Interviewer: What is the target?

Designer: A DUF7273 domain-containing protein from Caudoviricetes, the tailed phages, or possibly one domain of it. The site combines its N-terminal loop with neighboring helices.

Interviewer: The target sequence is: MSFHGTEHDARHDISNELWTVSELLDAEGNASAARDARDAAVNVAHGVISVNRGIKAICKYENLLEGN

The starting nanobody is: QVQLVESGGGSVQAGGSLRLSCAASGYTSSIYTMGWFRQAPGKEREGVAALNTINGGTYYADSVKGRFTVSLDNAKNTVYLQMNSLKPEDTALYYCAASERLAALRLDEDLYDYWGQGTQVTVSA

Computed backbone of the complex, before any changes:
């Protein structure tokens, strides 16, 4: 049994989380980090960067949110 | 429905070791993060350790780094917390928790969707 679905499904879920973080970063006025998070979201969805790099990006950009 | 069942709690003397287990079942959507939390009497529940189910990446609270190790056995759908060099301040009710969110790796309790009933760990001086 697997805790998660296919690599394709994981890439979409990672991309969606990155997009959500980008919207939060924009709301806090961190437009530079928001843009970078959106770039990572697109790149992980399209296979430009690895799933592992996408996961690290989520943690990186979540850590920049002031409410954390 | 999702069930998380912890086991392995008990009493040990300071300096000892215990291994906690968390058997997971019943999930119908992806579980990307598994975490361990603990609550001592009269204190708020705090994050201990978390693991990403895709790549095995881990995150630890500063108070347990170097002493505790979280790991995953995919074949058994079980997450472990190896606790070494235990101290009396590690005494707590330990909870397994699971999240559909990857961001939960940083031990944000609010992001964990599913919780076990807890297993008691008691460390005597």

How should we read the results?

Designer: Structures and outcomes alike are computed, with each effect coming from a comparison of predicted interfaces rather than a measurement. Numbering is sequential along each chain, not an antibody scheme, and substitutions are always in the binder.

Interviewer: The first trial is T28I+R101L. What do those residues touch?

Designer: T28 in CDR1 has no steady contact, while R101 in CDR3 forms salt bridges with target E17 and E62. The pair is predicted to bind worse than the start. No reliable pose emerges, so the cause is unclear.

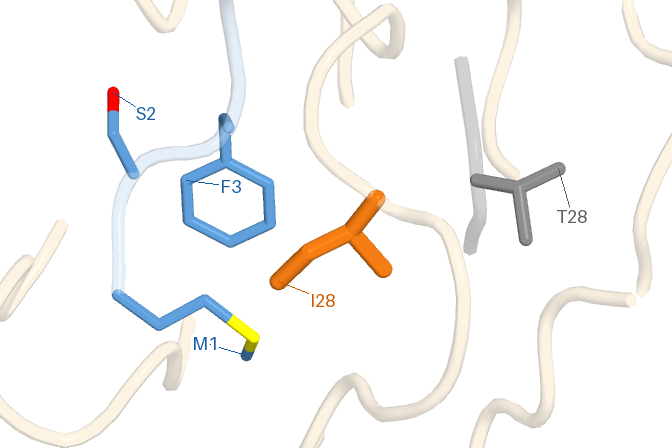
T28I near target M1, S2 and F3, overlaid on the earlier pose, with the old side chain gray, the new one orange and target residues blue. These views use one predicted model apiece and draw its polar contacts as dashes; the text follows the consensus of the predictions, so the two can differ.

Interviewer: What about T53N+L105V?

Designer: T53 in CDR2 rests against target F3, and L105 in CDR3 against target C59. This scores below the start and cannot be placed confidently. Polar asparagine and shorter valine may each weaken a nonpolar contact.

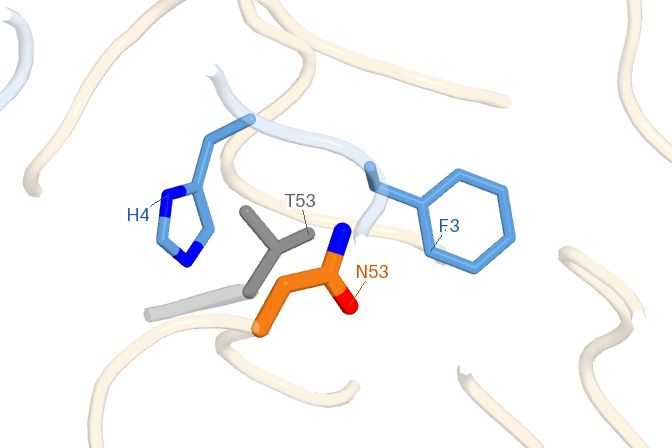
T53N with target F3 and H4.

Interviewer: And S30K+N55T?

Designer: S30 in CDR1 touches target H4 and hydrogen-bonds to the target's G5 backbone; N55 in CDR2 hydrogen-bonds to target N52. The substitutions are predicted to diminish binding. The pose is uncertain, but both bonds may depend on side-chain length.

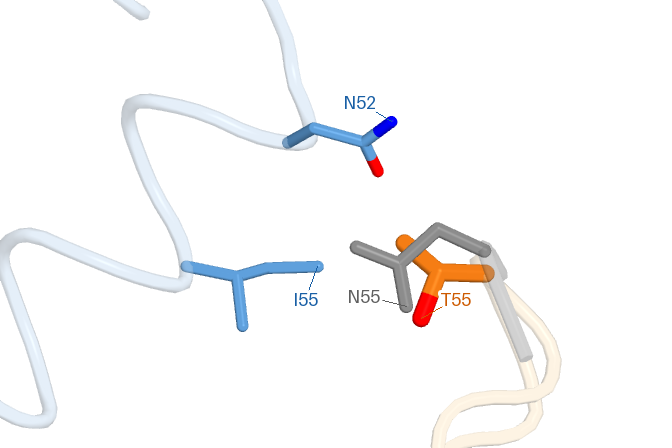
N55T with target N52 and I55.

Interviewer: Suppose it is S30K+Y32R?

Designer: Besides S30, this replaces CDR1's Y32, which lies against target H4 and D13 and hydrogen-bonds to the latter. Predicted binding is weaker, with no dependable pose. Arginine could pair with aspartate, but may be a poor stand-in for the ring.

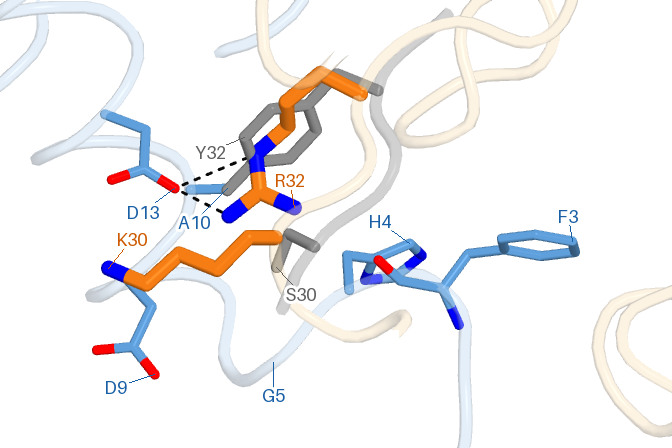
Y32R and S30K with target F3, H4, G5 and D13.

Interviewer: How does T28I+R101L+R106K fare?

Designer: It takes the first trial's pair and also changes CDR3's R106, which hydrogen-bonds to target N63. It scores below the start. The placement is unresolved, and since the pair loses without it, lysine cannot be singled out.

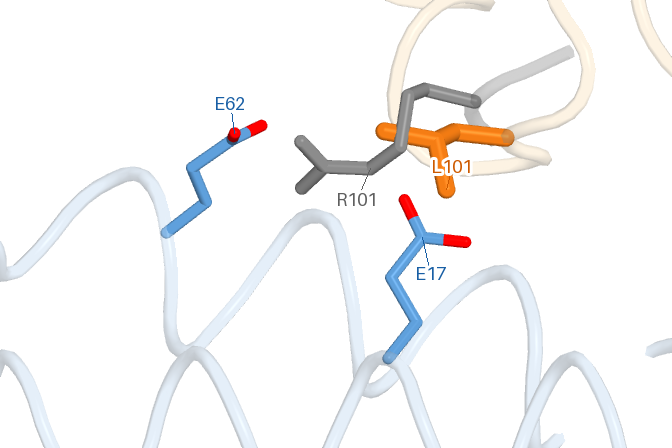
R101L with target E17 and E62.

Interviewer: What happens with Y27L+S29Q+S30V, all in CDR1?

Designer: Y27 covers target M1 and F3, S29 grazes that same F3, and S30 bonds to the target's G5 backbone. The variant is predicted to bind worse and has no trustworthy pose. Valine lacks serine's hydroxyl, which may contribute.

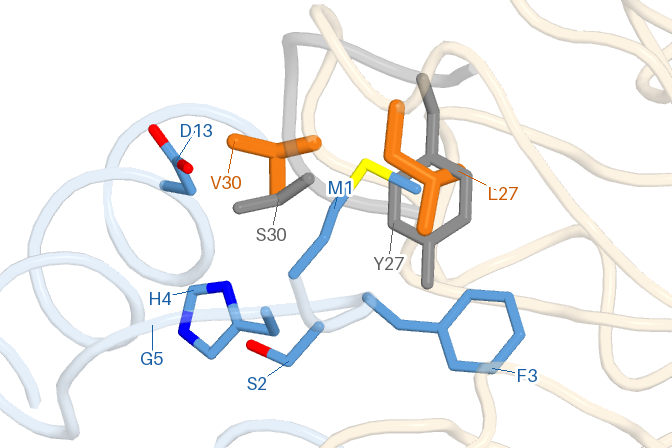
Y27L and S30V with target M1 through G5.

Interviewer: And N52L+N55D, in CDR2?

Designer: Binder N52 touches target I55, while binder N55 bonds to target N52. Together the substitutions are predicted to diminish binding. With the pose in doubt, I can only suggest that trading an amide for a charge disturbs that polar pairing.

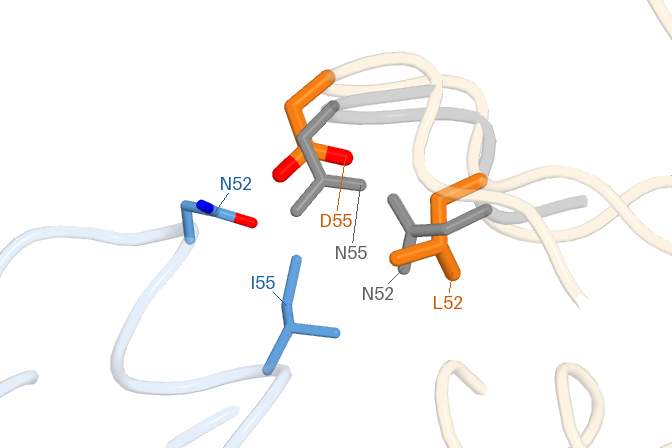
N55D and N52L with target N52 and I55.

Interviewer: What about R101L+D108N?

Designer: R101 has its salt bridges to target E17 and E62, and CDR3's D108 just brushes target N68. This is predicted to bind better and becomes the current lead. L101 still leans on target E17, and N108 has no steady contact. Binder I54 gains target V51, while binder N52 loses target I55. The salt bridges appear dispensable, and removing opposite charges together preserves net charge. Still, R101L loses in both trials with T28I, so neither substitution earns the credit alone.

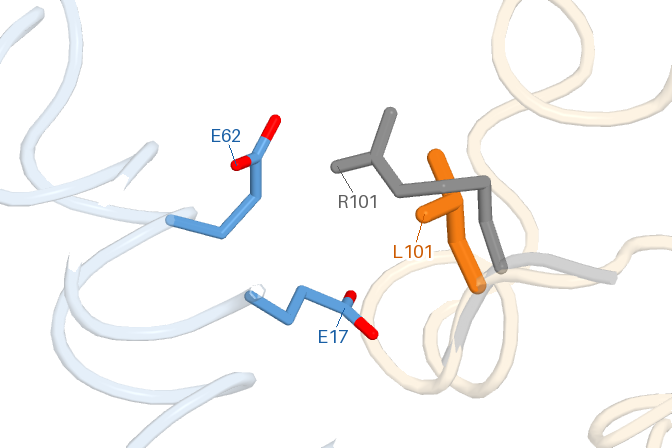
R101L with target E17 and E62.

Interviewer: From that design, Y27H+L101Y?

Designer: Y27 now lies along target M1, S2 and F3, and L101 against target E17. The variant scores far below the current lead, without a credible pose. Histidine may suit target F3 poorly, or tyrosine may crowd CDR3.

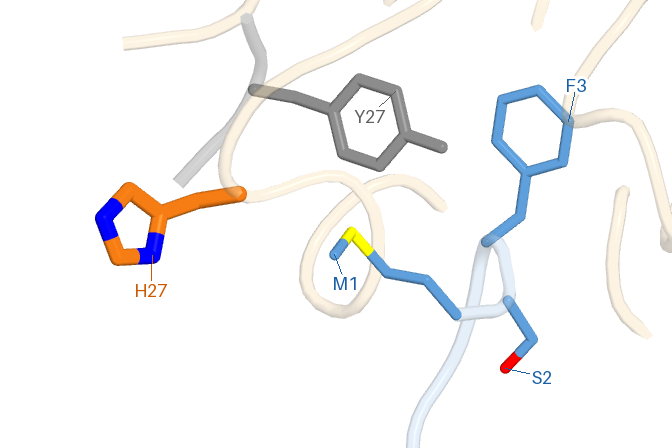
Y27H with target M1, S2 and F3.

Interviewer: And N55A+L101F?

Designer: N55 supplies the bond to target N52, and L101 meets target E17. Binding is predicted to be much weaker, and the placement is uncertain. Alanine cannot make that bond, though an aromatic ring at binder position 101 is also common to this loss and the previous one.

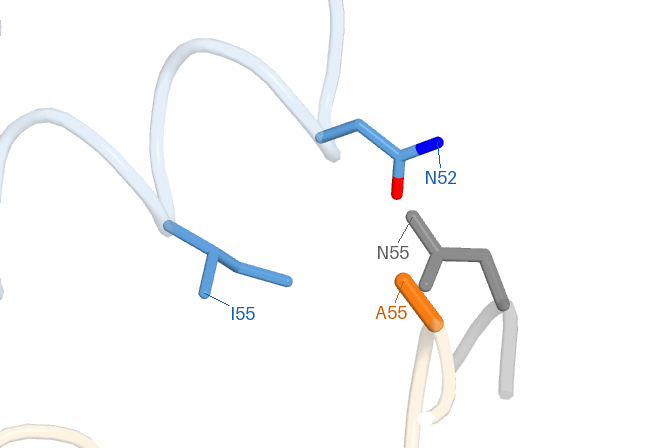
N55A with target N52 and I55.

Interviewer: What does L102V+Y112F do in CDR3?

Designer: L102 nestles against target I14, I55 and I58, its backbone bonding to target E17. Y112 has no steady contact. The pair is predicted to boost binding and becomes the current lead. V102 keeps all of that except target I14, and F112 stays off the interface. Binder N52 regains target I55, while Y27 loses target M1 and S2, and T53 loses a backbone bond to target H4. Valine seems sufficient for this hydrophobic patch, but the contacts don't explain the gain.

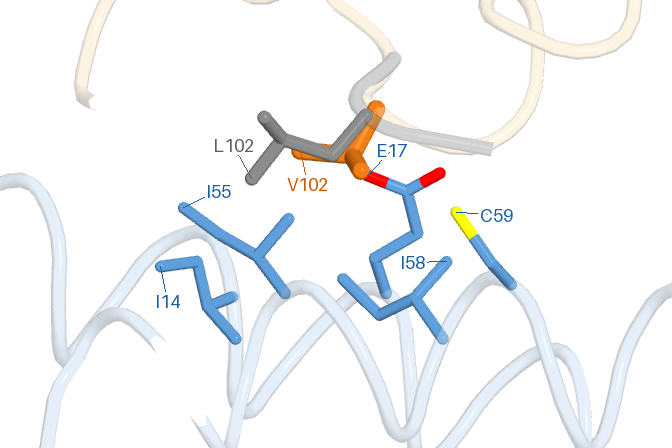
L102V with target I14, E17, I55 and I58.

Interviewer: Then Y32L+M34Y?

Designer: Y32 engages target H4 and D13, and M34, also in CDR1, touches target F3. This is predicted to bind far worse, with no convincing pose. Leucine cannot hydrogen-bond to the aspartate, and tyrosine may be too bulky for methionine's place.

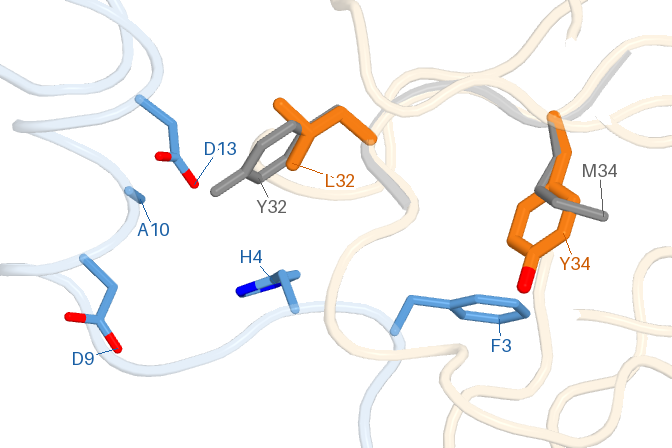
Y32L and M34Y near target F3, H4 and D13, overlaid on the earlier pose.

Interviewer: How about S30G+I54S+R106F?

Designer: S30 bonds to the target's G5 backbone, I54 in CDR2 sits against target H4, V51 and I55, and R106 bonds to target N63. The result scores far below the current lead and cannot be reliably placed. Glycine and serine may leave too little contact surface.

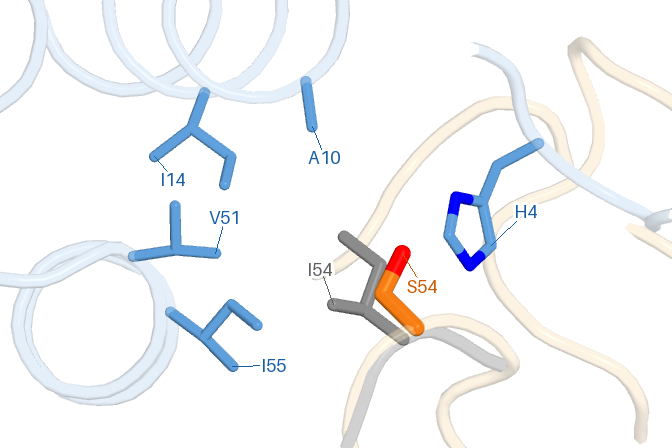
I54S near target H4, V51 and I55, overlaid on the earlier pose.

Interviewer: And Y32R+N55K?

Designer: Y32 and N55 hydrogen-bond to target D13 and N52, respectively. The substitutions are predicted to diminish binding sharply. No firm pose results; long, charged side chains probably struggle to reproduce those bonds.

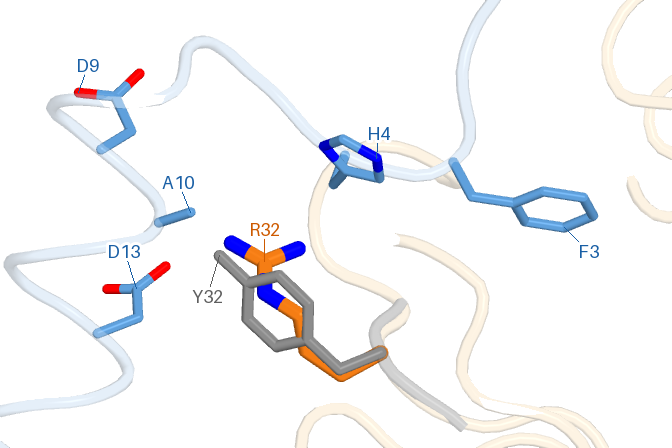
Y32R near target H4 and D13, overlaid on the earlier pose.

Interviewer: What about S30T+I54R?

Designer: Both old residues touch target H4, with S30 also bonding to target G5 and I54 reaching target V51 and I55. The pair is predicted to bind much more weakly, its pose undetermined. Arginine may fit that partly hydrophobic spot badly, though threonine could share the blame.

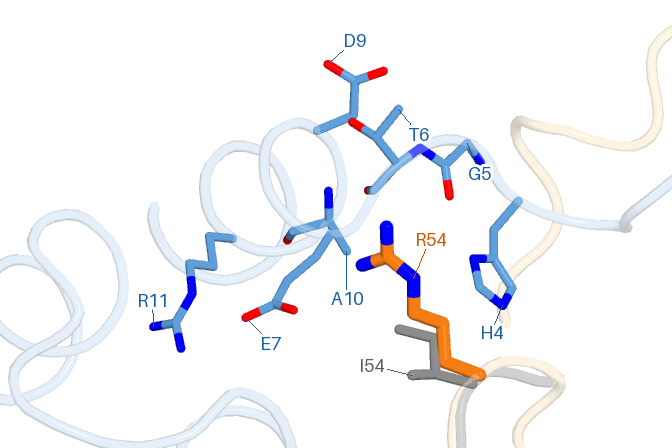
I54R near target H4, G5 and A10, overlaid on the earlier pose.

Interviewer: And Y27I+I54T+R106L?

Designer: Y27 rests on target F3, I54 on target H4, V51 and I55, and R106 bonds to target N63. This is predicted to bind more tightly and becomes the current lead. I27 keeps target F3. T54 gives up target V51 but retains the others, adding a hydrogen bond to target H4. L106 lies against target E62 and N63, and binder L105 regains target C59. Threonine plausibly suits its mixed surroundings by offering both a hydroxyl and a methyl, but the substitutions' shares cannot be separated.

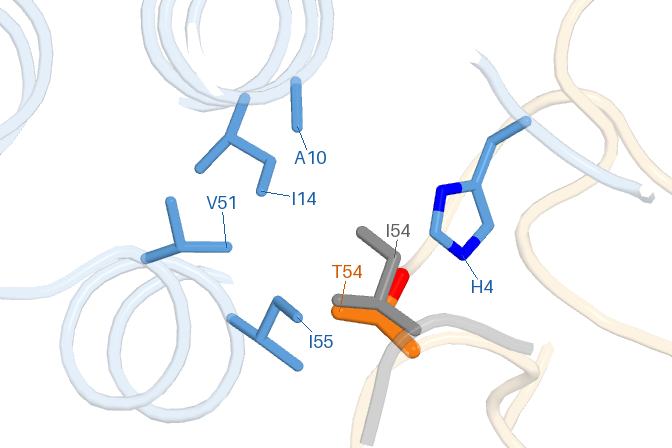
I54T with target H4, V51 and I55.

Interviewer: What happens with S30Y+N55Q?

Designer: S30 now touches only target H4, while N55 bonds to target N52 and contacts target I55. The variant scores below the current lead. Y30 still meets target H4, but Q55 merely skims target N52, I55 and K56. Binder Y32 gains target I14, yet both it and T54 lose target H4. The larger side chains probably shift the loops away from their hold on that histidine.

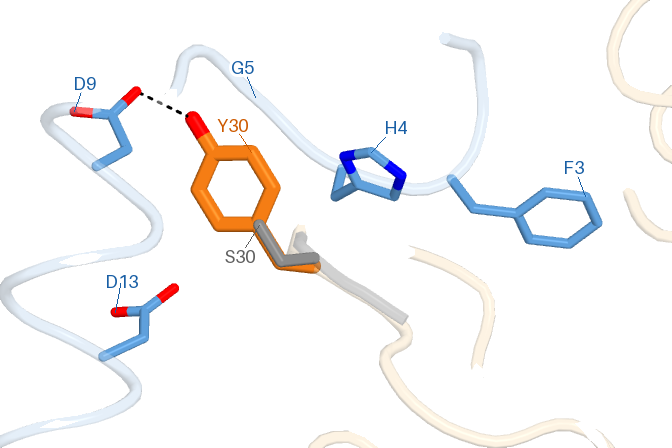
S30Y with target H4, G5 and D13.

Interviewer: And I27M+Y32N+N52R?

Designer: I27 contacts target F3, Y32 target H4 and D13, and binder N52 target I55. Predicted binding is far worse, with no pose to trust. Losing the ring or putting a charge beside the target's isoleucine could each be responsible.

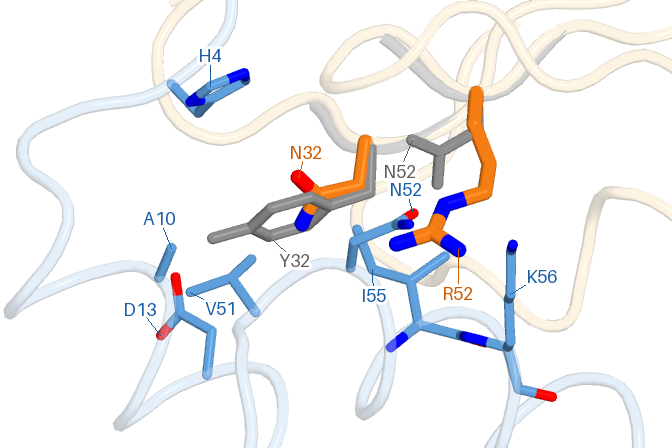
Y32N and N52R near target H4, D13 and I55, overlaid on the earlier pose.

Interviewer: What about S30H+N55H?

Designer: S30 adjoins target H4, and N55 sits at target N52 and I55. This scores far below the current lead and lacks a settled pose. Rings may fit poorly where these compact polar residues sit.

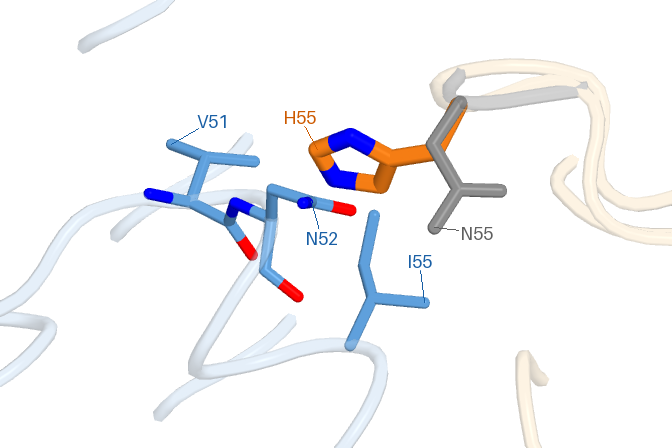
N55H near target V51, N52 and I55, overlaid on the earlier pose.

Interviewer: Which design is best overall?

Designer: The one carrying Y27I+I54T+R101L+L102V+R106L+D108N+Y112F. It is predicted to bind far better than the start, though its modelled interface is only moderately confident.

Its sequence is: QVQLVESGGGSVQAGGSLRLSCAASGITSSIYTMGWFRQAPGKEREGVAALNTTNGGTYYADSVKGRFTVSLDNAKNTVYLQMNSLKPEDTALYYCAASELVAALLLNEDLFDYWGQGTQVTVSA

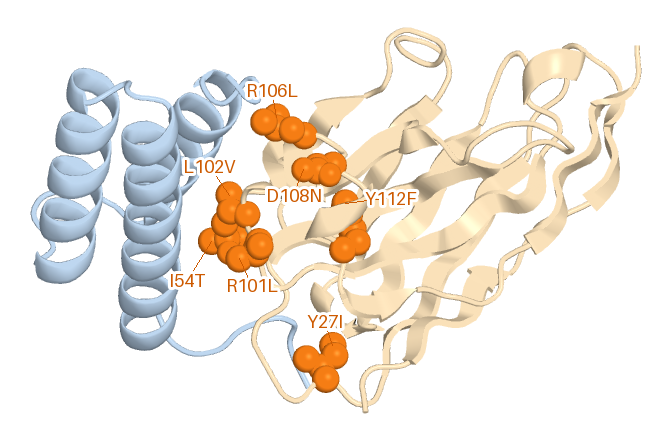
The final complex, target pale blue and binder pale orange, with side chains that differ from the start as orange spheres.

Interviewer: So what does this target want from a binder?

Designer: The predictions favor enclosing target F3, here with binder I27, I31, M34 and T53 plus framework A24, L72 and N77, while I31 bonds to it backbone to backbone. Near target H4, they favor small S30, hydrogen-bonding T54 and aromatic Y32, whose hydroxyl can serve target D13. Binder N55 offers a short amide to target N52.

Along the helices, they favor aliphatic CDR3 side chains: binder L101 at target E17, V102 at target I55 and I58, L105 at target C59, and L106 at target E62 and N63. The backbones of binder V102 and A103 bond to target E17, with no salt bridge apparently needed.

Avoid replacing binder S30, Y32 or N55, or introducing rings at binder position 101 or arginine at 52 or 54. Every such variant is predicted to bind worse, although each carries other substitutions, so these cautions remain inferences.